Client: My target is an acyl carrier protein from Actinomycetes: MSDVLTRLAQIISEVVGPDFLLDVEITRETTFSDDLGLESIEFVALADKLRAHYDVDLVGFLADMDIDEIMAMSVGRLADHIEMAAARG

The starting nanobody is: QVQLVETGGGLVQPGGSLKLSCAASGSSVSLYVMGWYRQAPGKQRELVATMKLSGGAKSEDSVKGRFTISRDNAKNTVYLQMNSLKPEDTAVYYCNALDIAGGLEQYWGQGTQVTVSS

Folding the sequences together gives this model.
């Protein structure tokens, strides 16, 4: 498990709150749509935190994906993107 | 909040063509990842075609070469051009808008019936 995945899970936990995660485990396979189901304000908070911590543009990353890819996107895929973005910068 | 209304469905013979329209109001279609889904009786709703926020279009394998999604931002409308229609294309067709800036919220139209029969 990458260090980025661990930190991303912590960021998600901050956004959704600890009570939410009593029913949901965050792993590489956890999906944003089906498993996390973030409300709009939570997604905006996540995007802000990713920009602050990693200089990553979450909306821009998703803009080149089709609906199937977005709806199937996992925490692991986002973690991989963050790792790739960090390696280039 | 975007509202979506599908039109253009109907009864058509095998080999025929239809063009579905998805008129949007309340927000611009250019702000969403747009898609067309269909649901035949007794089956799960399936993605048919999608257009990325960046504008790239993709049709799924089951309809590749026959169906094309397009967008007209001036009319705030998304289309599905359906050619070489087959009986297995019979379904209710739904327009979908995915708001990636708004937490992956999806907005659905009411659907329009397409029936392909002799």
């Amino acid at each position: 498990m990458s260090d980025v995945l661990t930190r991303l899970a912590q960021i998600i936990s901050e956004v959704v709150g600890p009570d939410f995660l009593l029913d949901v485990e965050i792993t590489r396979e956890t999906t944003f749509s089906d498993d996390l189901g973030l409300e709009s304000i939570e997604f905006v908070a996540l995007a802000d935190k990713l920009r602050a911590h990693y200089d990553v543009d979450l909306v821009g990353f998703l803009a080149d994906m089709d609906i199937d890819e977005i709806m199937a996107m996992s925490v692991g895929r986002l973690a991989d993107h963050i790792e790739m973005a960090a390696a280039r910068g | 909040q975007v509202q979506l209304v599908e039109t253009g469905g109907g009864l058509v013979q095998p080999g025929g063509s239809l063009k579905l329209s998805c008129a949007a109001s309340g927000s611009s279609v250019s702000l969403y990842v747009m898609g067309w889904y269909r649901q035949a009786p007794g089956k799960q709703r399936e993605l048919v075609a999608t257009m990325k926020l960046s504008g790239g279009a993709k049709s799924e394998d089951s309809v590749k070469g026959r169906f094309t999604i397009s967008r007209d931002n001036a009319k705030n409308t998304v289309y599905l051009q359906m050619n070489s229609l087959k009986p297995e294309d019979t379904a209710v067709y739904y327009c979908n808008a995915l708001d990636i800036a708004g937490g992956l919220e999806q907005y659905w139209g009411q659907g329009t019936q397409v029936t392909v029969s002799s």

Where do they meet?

Consultant: The structures and outcomes here all come from computational predictions of the interface, not from measurements. Numbering is sequential along each chain, with no antibody scheme.

The binder's CDR2 lies along target Ala63 to Ile67, with backbone hydrogen bonds to Ala63 and a salt bridge from binder Lys58 to target Asp66. In CDR3, Leu98, Ile100 and Leu104 cover a hydrophobic patch that includes target Phe43, Leu62, Ile67, Ile70 and Met71.

Client: What happens in the first round, L53I/G102S/G103Q?

Consultant: It comes out behind in the prediction, with no reliable pose. Originally, binder Leu53 rests on target Ala63, Gly102 bonds through its backbone to target Ser40, and Gly103 grazes the surface nearby. CDR3 may need glycine's flexibility, but the swaps cannot be separated.

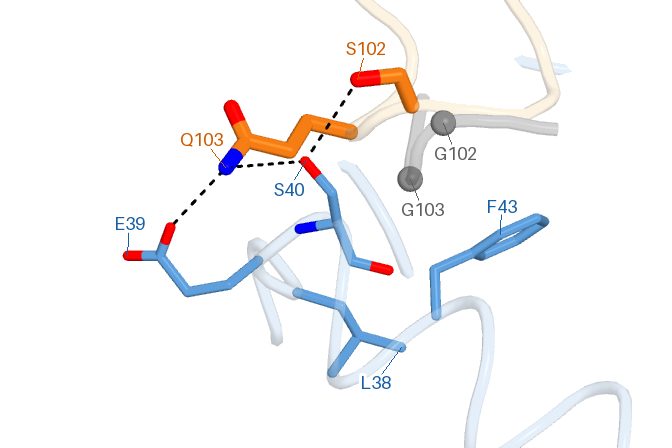
G102S and G103Q beside target Leu38, Ser40 and Phe43, with old side chains gray, new ones orange and target residues blue. Dashes in these pictures mark polar contacts in a single prediction; the description keeps to bonds found in a majority of the models.

Client: And L104N, on the starting sequence?

Consultant: That is expected to be a far stronger binder, and becomes the working design. In CDR3, Leu104 lay against target Phe43 and Ile70; Asn104 instead hydrogen-bonds to target Ser33 and touches Met71. A small amide probably suits this polar rim of the patch, even though binder Ile100 loses target Val59.

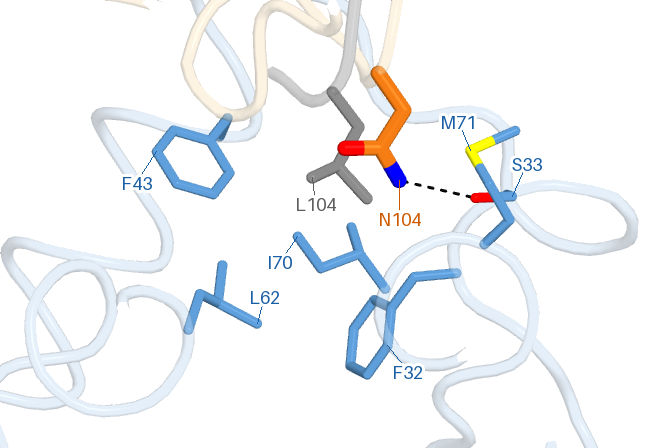
L104N among target Ser33, Phe43, Ile70 and Met71.

Client: What about S54R/A101Y?

Consultant: The pair falls far behind in the prediction. Binder Ser54 had hydrogen-bonded to target Ala63 and Asp64, and Ala101 in CDR3 touched target Phe43. The variant cannot be placed with confidence, so no new contacts explain the loss.

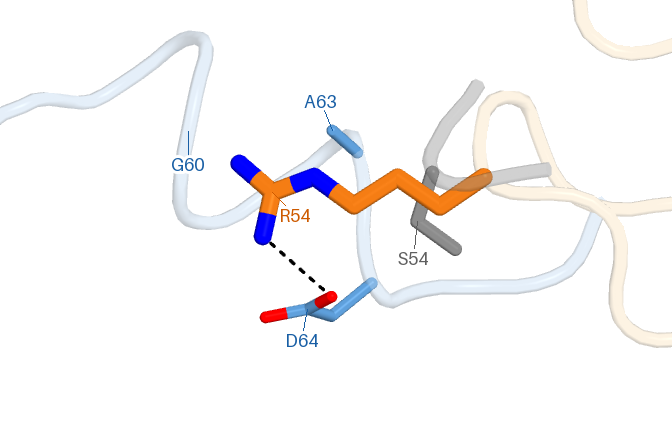
S54R near target Gly60, Ala63 and Asp64.

Client: How does L31Y/A101L/N104L fare?

Consultant: A much weaker binder is expected, with no settled pose. Restoring Leu104 removes the hydrogen bond to target Ser33, a likely cost. However, Leu101 also adds bulk by target Phe43, and the effect of replacing CDR1's Leu31, which had no lasting contact, is unknown.

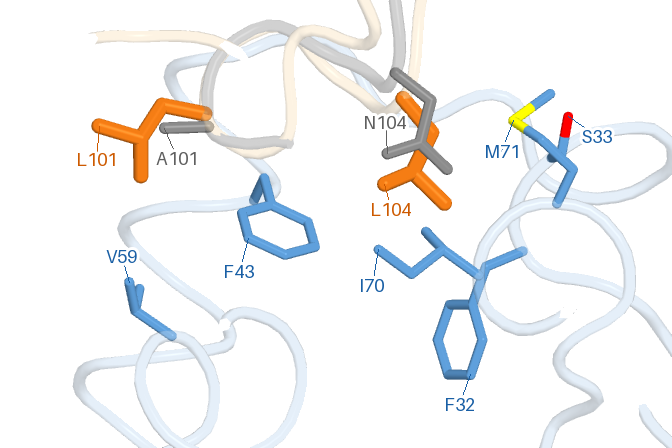
N104L and A101L with target Ser33, Phe43 and Met71.

Client: And A101L within L53F/S54T/A101L?

Consultant: This comes out far behind in the prediction, and its placement is uncertain. Binder Leu53 and Ser54 both bonded to the backbone of target Ala63. A ring and a branched side chain might disturb that pairing, though Leu101 could equally be responsible.

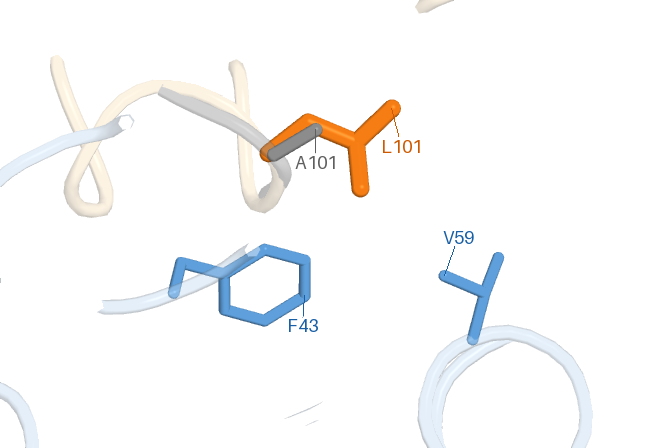
A101L, overlaid on the working design's pose, beside target Phe43 and Val59.

Client: What does L98I/G103M do?

Consultant: It is expected to bind far more weakly, and no dependable pose emerges. Binder Leu98 sat against target Ile67, Ile70 and Met71, while Gly103 skimmed target Leu38 and Ser40. Shifted branching or added bulk could spoil CDR3's fit.

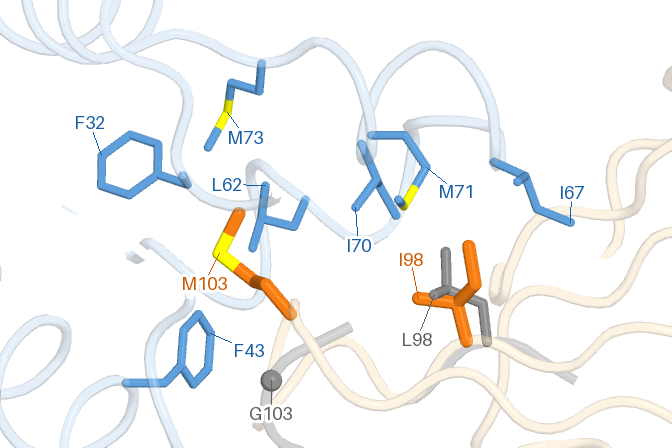
L98I and G103M with target Phe43, Ile67, Ile70 and Met71.

Client: How about K58R/L98F?

Consultant: The prediction puts it far behind, without a clear docking position. Arginine keeps the charge that binder Lys58 offered target Asp66, but changes its geometry. Phenylalanine may be too large for Leu98's place against target Ile67, Ile70 and Met71.

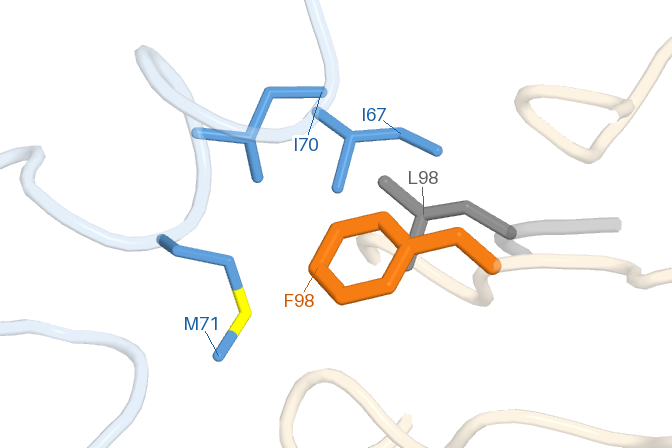
L98F facing target Ile67, Ile70 and Met71.

Client: What of the single swap I100P?

Consultant: Expect a much weaker binder. Ile100 in CDR3 covered target Leu62 and Ile70, and the variant finds no convincing pose. Proline reaches less far and constrains the backbone, so it plausibly harms both packing and loop shape.

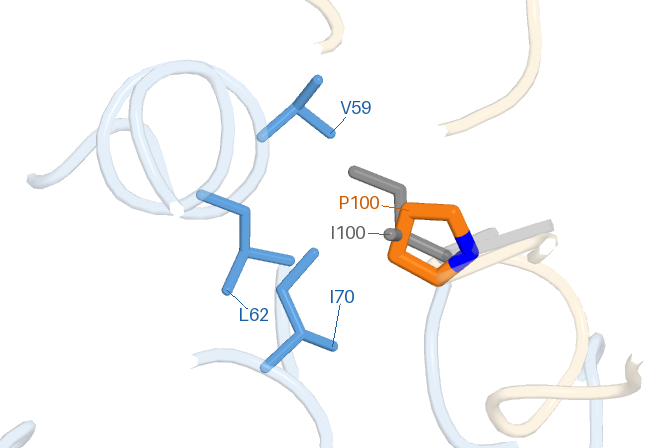
I100P beside target Val59, Leu62 and Ile70.

Client: And S54R by itself?

Consultant: It lands far behind in the prediction. Binder Arg54 forms a salt bridge with target Asp64 and touches Ala63, but the backbone bonds from binder positions 53 and 54 to Ala63 disappear. In this design, the charge pair apparently cannot make up for them.

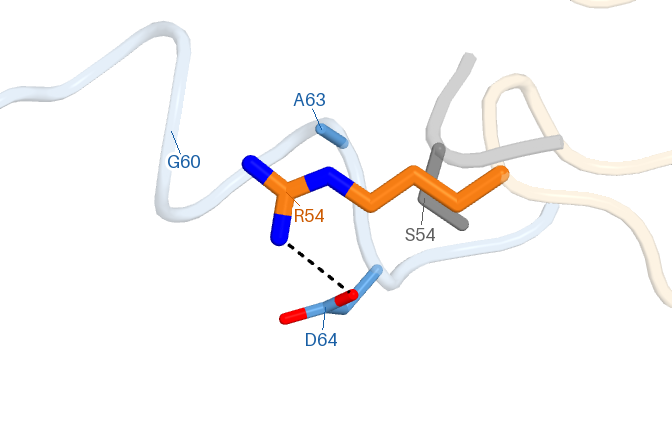
S54R with target Gly60, Ala63 and Asp64.

Client: Where does K52M/L98I come out?

Consultant: Behind in the prediction, and in a different pose. Binder Lys52 had a salt bridge to target Asp64, and Leu98 covered the hydrophobic patch. Now Met52 meets target Asp80, Glu83 and Met84, while Ile98 meets target Ala86 and Ala87. Either swap could drive the move.

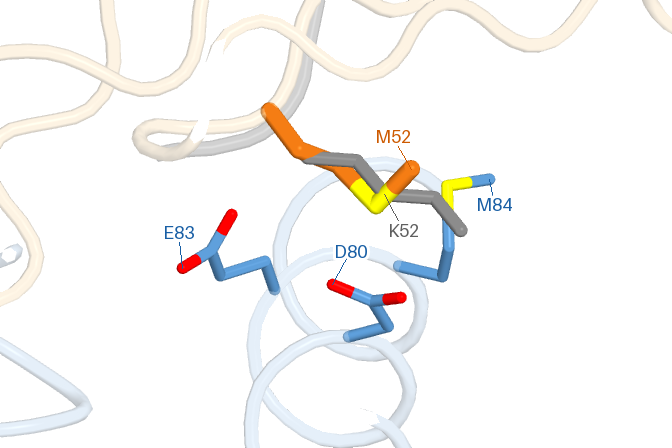
K52M, with the old binder overlaid on the new pose, near target Asp80, Glu83 and Met84.

Client: What happens with V33I/L53G?

Consultant: It is expected to be a far weaker binder, with no trustworthy pose. Val33 in CDR1 touched target Ile67 and Ile70, where isoleucine may crowd. Glycine removes the side chain resting on target Ala63 and may loosen CDR2.

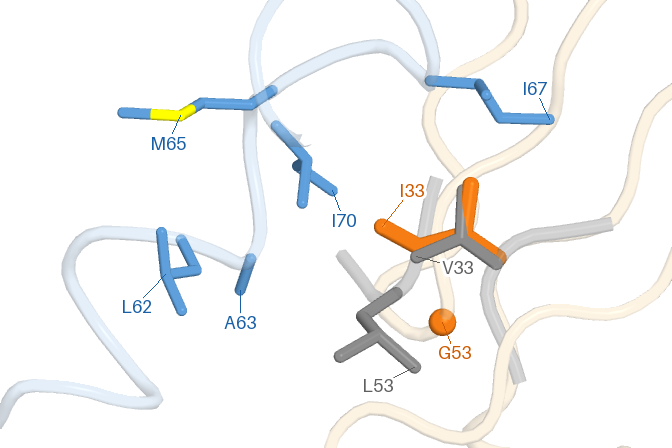
V33I/L53G, overlaid on the working design's pose, with target Ala63, Ile67 and Ile70.

Client: And L53W?

Consultant: That ends up far behind in the prediction. Binder Leu53 both touched target Ala63 and bonded to its backbone; with tryptophan, the pose is unresolved. The large ring may not fit while that backbone pairing holds.

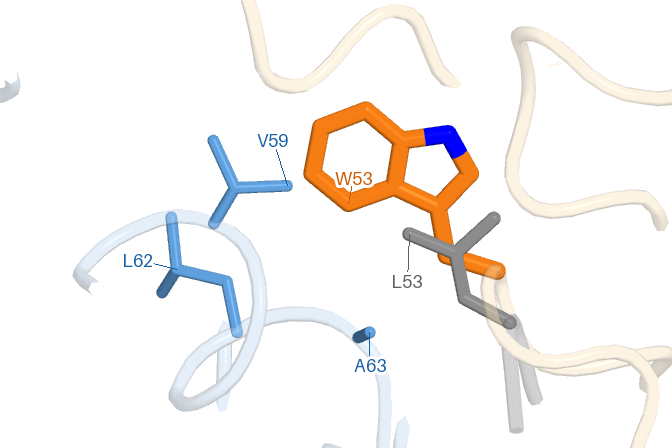
L53W near target Val59, Leu62 and Ala63.

Client: What does the round with K52M/A101Y/E105V give?

Consultant: It comes out ahead in the prediction, and these swaps join L104N in the working design. Binder Met52 gives up lysine's salt bridge and hydrogen bond to target Asp64 but still lies against Asp64 and Met65. Binder Tyr101 keeps the contact with target Phe43 and adds a backbone bond to Ser40. Binder position 105 makes no steady contact before or after.

Elsewhere, binder Thr50 gains a hydrogen bond to target Ile67's backbone, and Lys58 a salt bridge to target Glu69. The gain may be shared, since no swap is isolated.

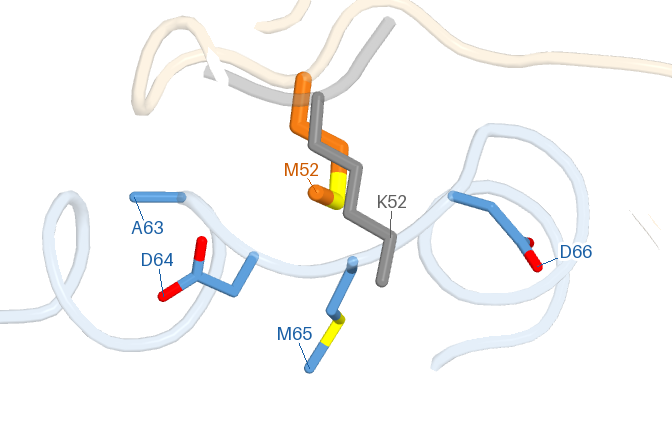
K52M beside target Asp64, Met65 and Asp66.

Client: From there, what about M52D/K58R/L98I?

Consultant: Much weaker binding is expected, and the pose is uncertain. Replacing binder Met52 with aspartate puts negative charge near target Asp64 and Asp66, which may repel it. The other swaps could upset Lys58's salt bridges and Leu98's hydrophobic fit.

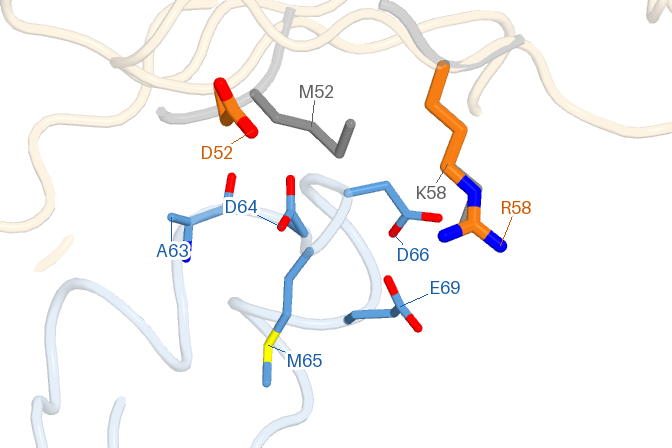
M52D and K58R, overlaid on the working design's pose, near target Asp64, Asp66 and Glu69.

Client: And L31Y/S54R?

Consultant: This is expected to be a stronger binder, and both swaps enter the working design. Binder Arg54 replaces serine's hydrogen bond to target Asp64 with a salt bridge and also bonds to target Gly60's backbone. This time the backbone pairing with target Ala63 survives, which may explain the contrast with S54R alone. Binder Tyr31 has no steady contact, so whether it or the previously adopted swaps make the difference is unclear.

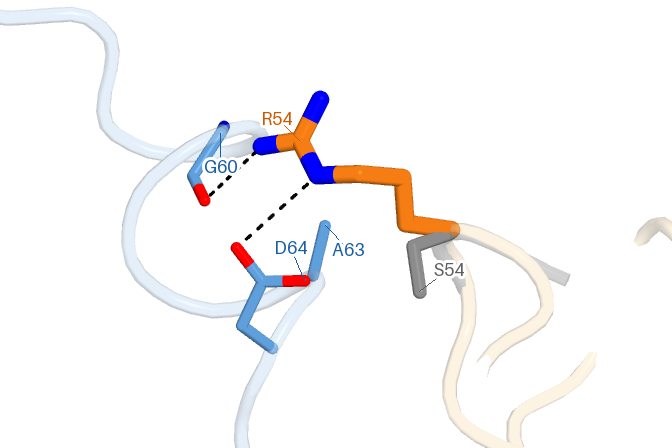
S54R alongside target Gly60, Ala63 and Asp64.

Client: How does G102L/G103V/Q106L do?

Consultant: It drops far behind in the prediction. Binder Val103 gains contacts with target Phe32, Ser33 and Ile70, but loses the backbone bond Gly103 had made to target Leu38. Binder Leu102 still only brushes the surface, and Leu106 touches target Met71 as glutamine did. Binder Thr50 also loses its bond to target Ile67, suggesting that the extra packing unsettles the wider fit.

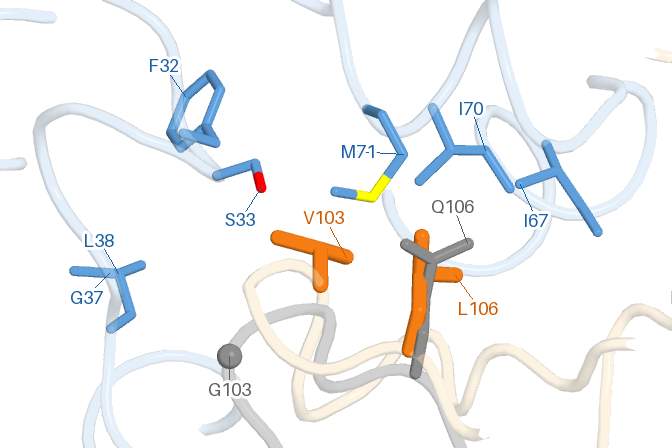
G103V and Q106L with target Phe32, Ser33, Leu38 and Met71.

Client: What about L53M/L98V/I100M?

Consultant: A far weaker binder is expected, with no reliable placement. Binder Leu53 rested on target Ala63, while Leu98 and Ile100 shared target Ile70. All the replacements are hydrophobic, so shape probably matters as well as greasiness.

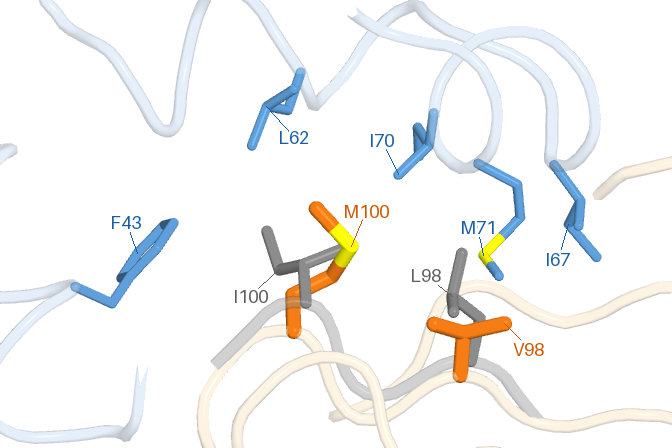
L98V and I100M, overlaid on the working design's pose, with target Leu62, Ile67, Ile70 and Met71.

Client: And G35I/N104Q?

Consultant: It comes out far behind in the prediction and lacks a credible pose. Gly35 in CDR1 just grazed target Ile67, and there may be no room for isoleucine. Glutamine's extra length could also misplace the amide that binder Asn104 offered target Ser33.

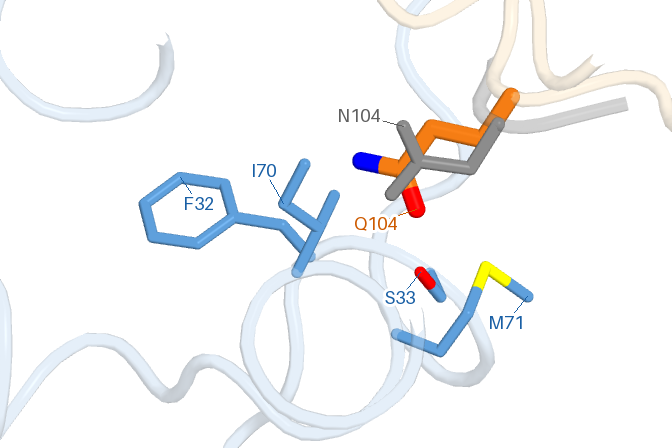
N104Q, overlaid on the working design's pose, near target Ser33 and Met71.

Client: Which design is best overall?

Consultant: The one carrying L31Y/K52M/S54R/A101Y/L104N/E105V, far ahead of the start in the prediction and with a confidently modelled interface: QVQLVETGGGLVQPGGSLKLSCAASGSSVSYYVMGWYRQAPGKQRELVATMMLRGGAKSEDSVKGRFTISRDNAKNTVYLQMNSLKPEDTAVYYCNALDIYGGNVQYWGQGTQVTVSS

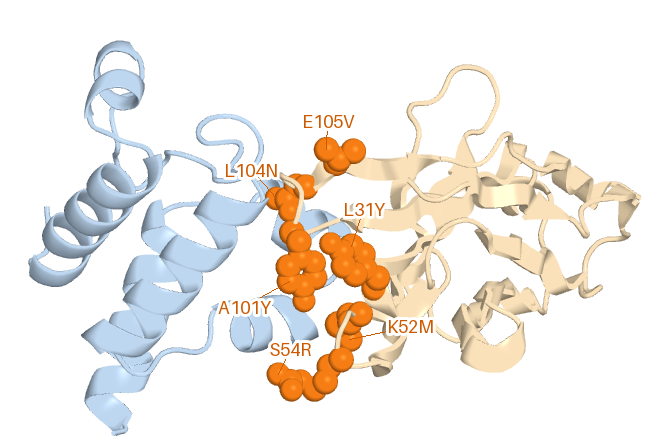
The whole final complex, with the target pale blue, the binder pale orange and side chains that differ from the start as orange spheres.

Client: What does this target want from a binder?

Consultant: The predictions favor closely fitted aliphatic side chains, binder Val33, Leu98 and Ile100, over the patch formed by target Leu62, Ile67, Ile70 and Met71. At its rim they favor a small amide, binder Asn104, bonding to target Ser33, the only gain traced to a single swap. Nearby, binder Tyr101 lays its ring by target Phe43, and Gly103 pairs with target Leu38's backbone.

In CDR2, they favor keeping Leu53 and position 54 bonded to target Ala63's backbone, with Met52 packed alongside. Positive side chains suit the acidic stretch: binder Lys58 for target Asp66, and Arg54 for target Asp64, apparently only while that backbone pairing holds.

They argue against tryptophan at binder position 53 and proline at 100. Less certainly, because those swaps come in groups, they disfavor replacing Leu98, enlarging Gly102 or Gly103, and putting an acid at 52.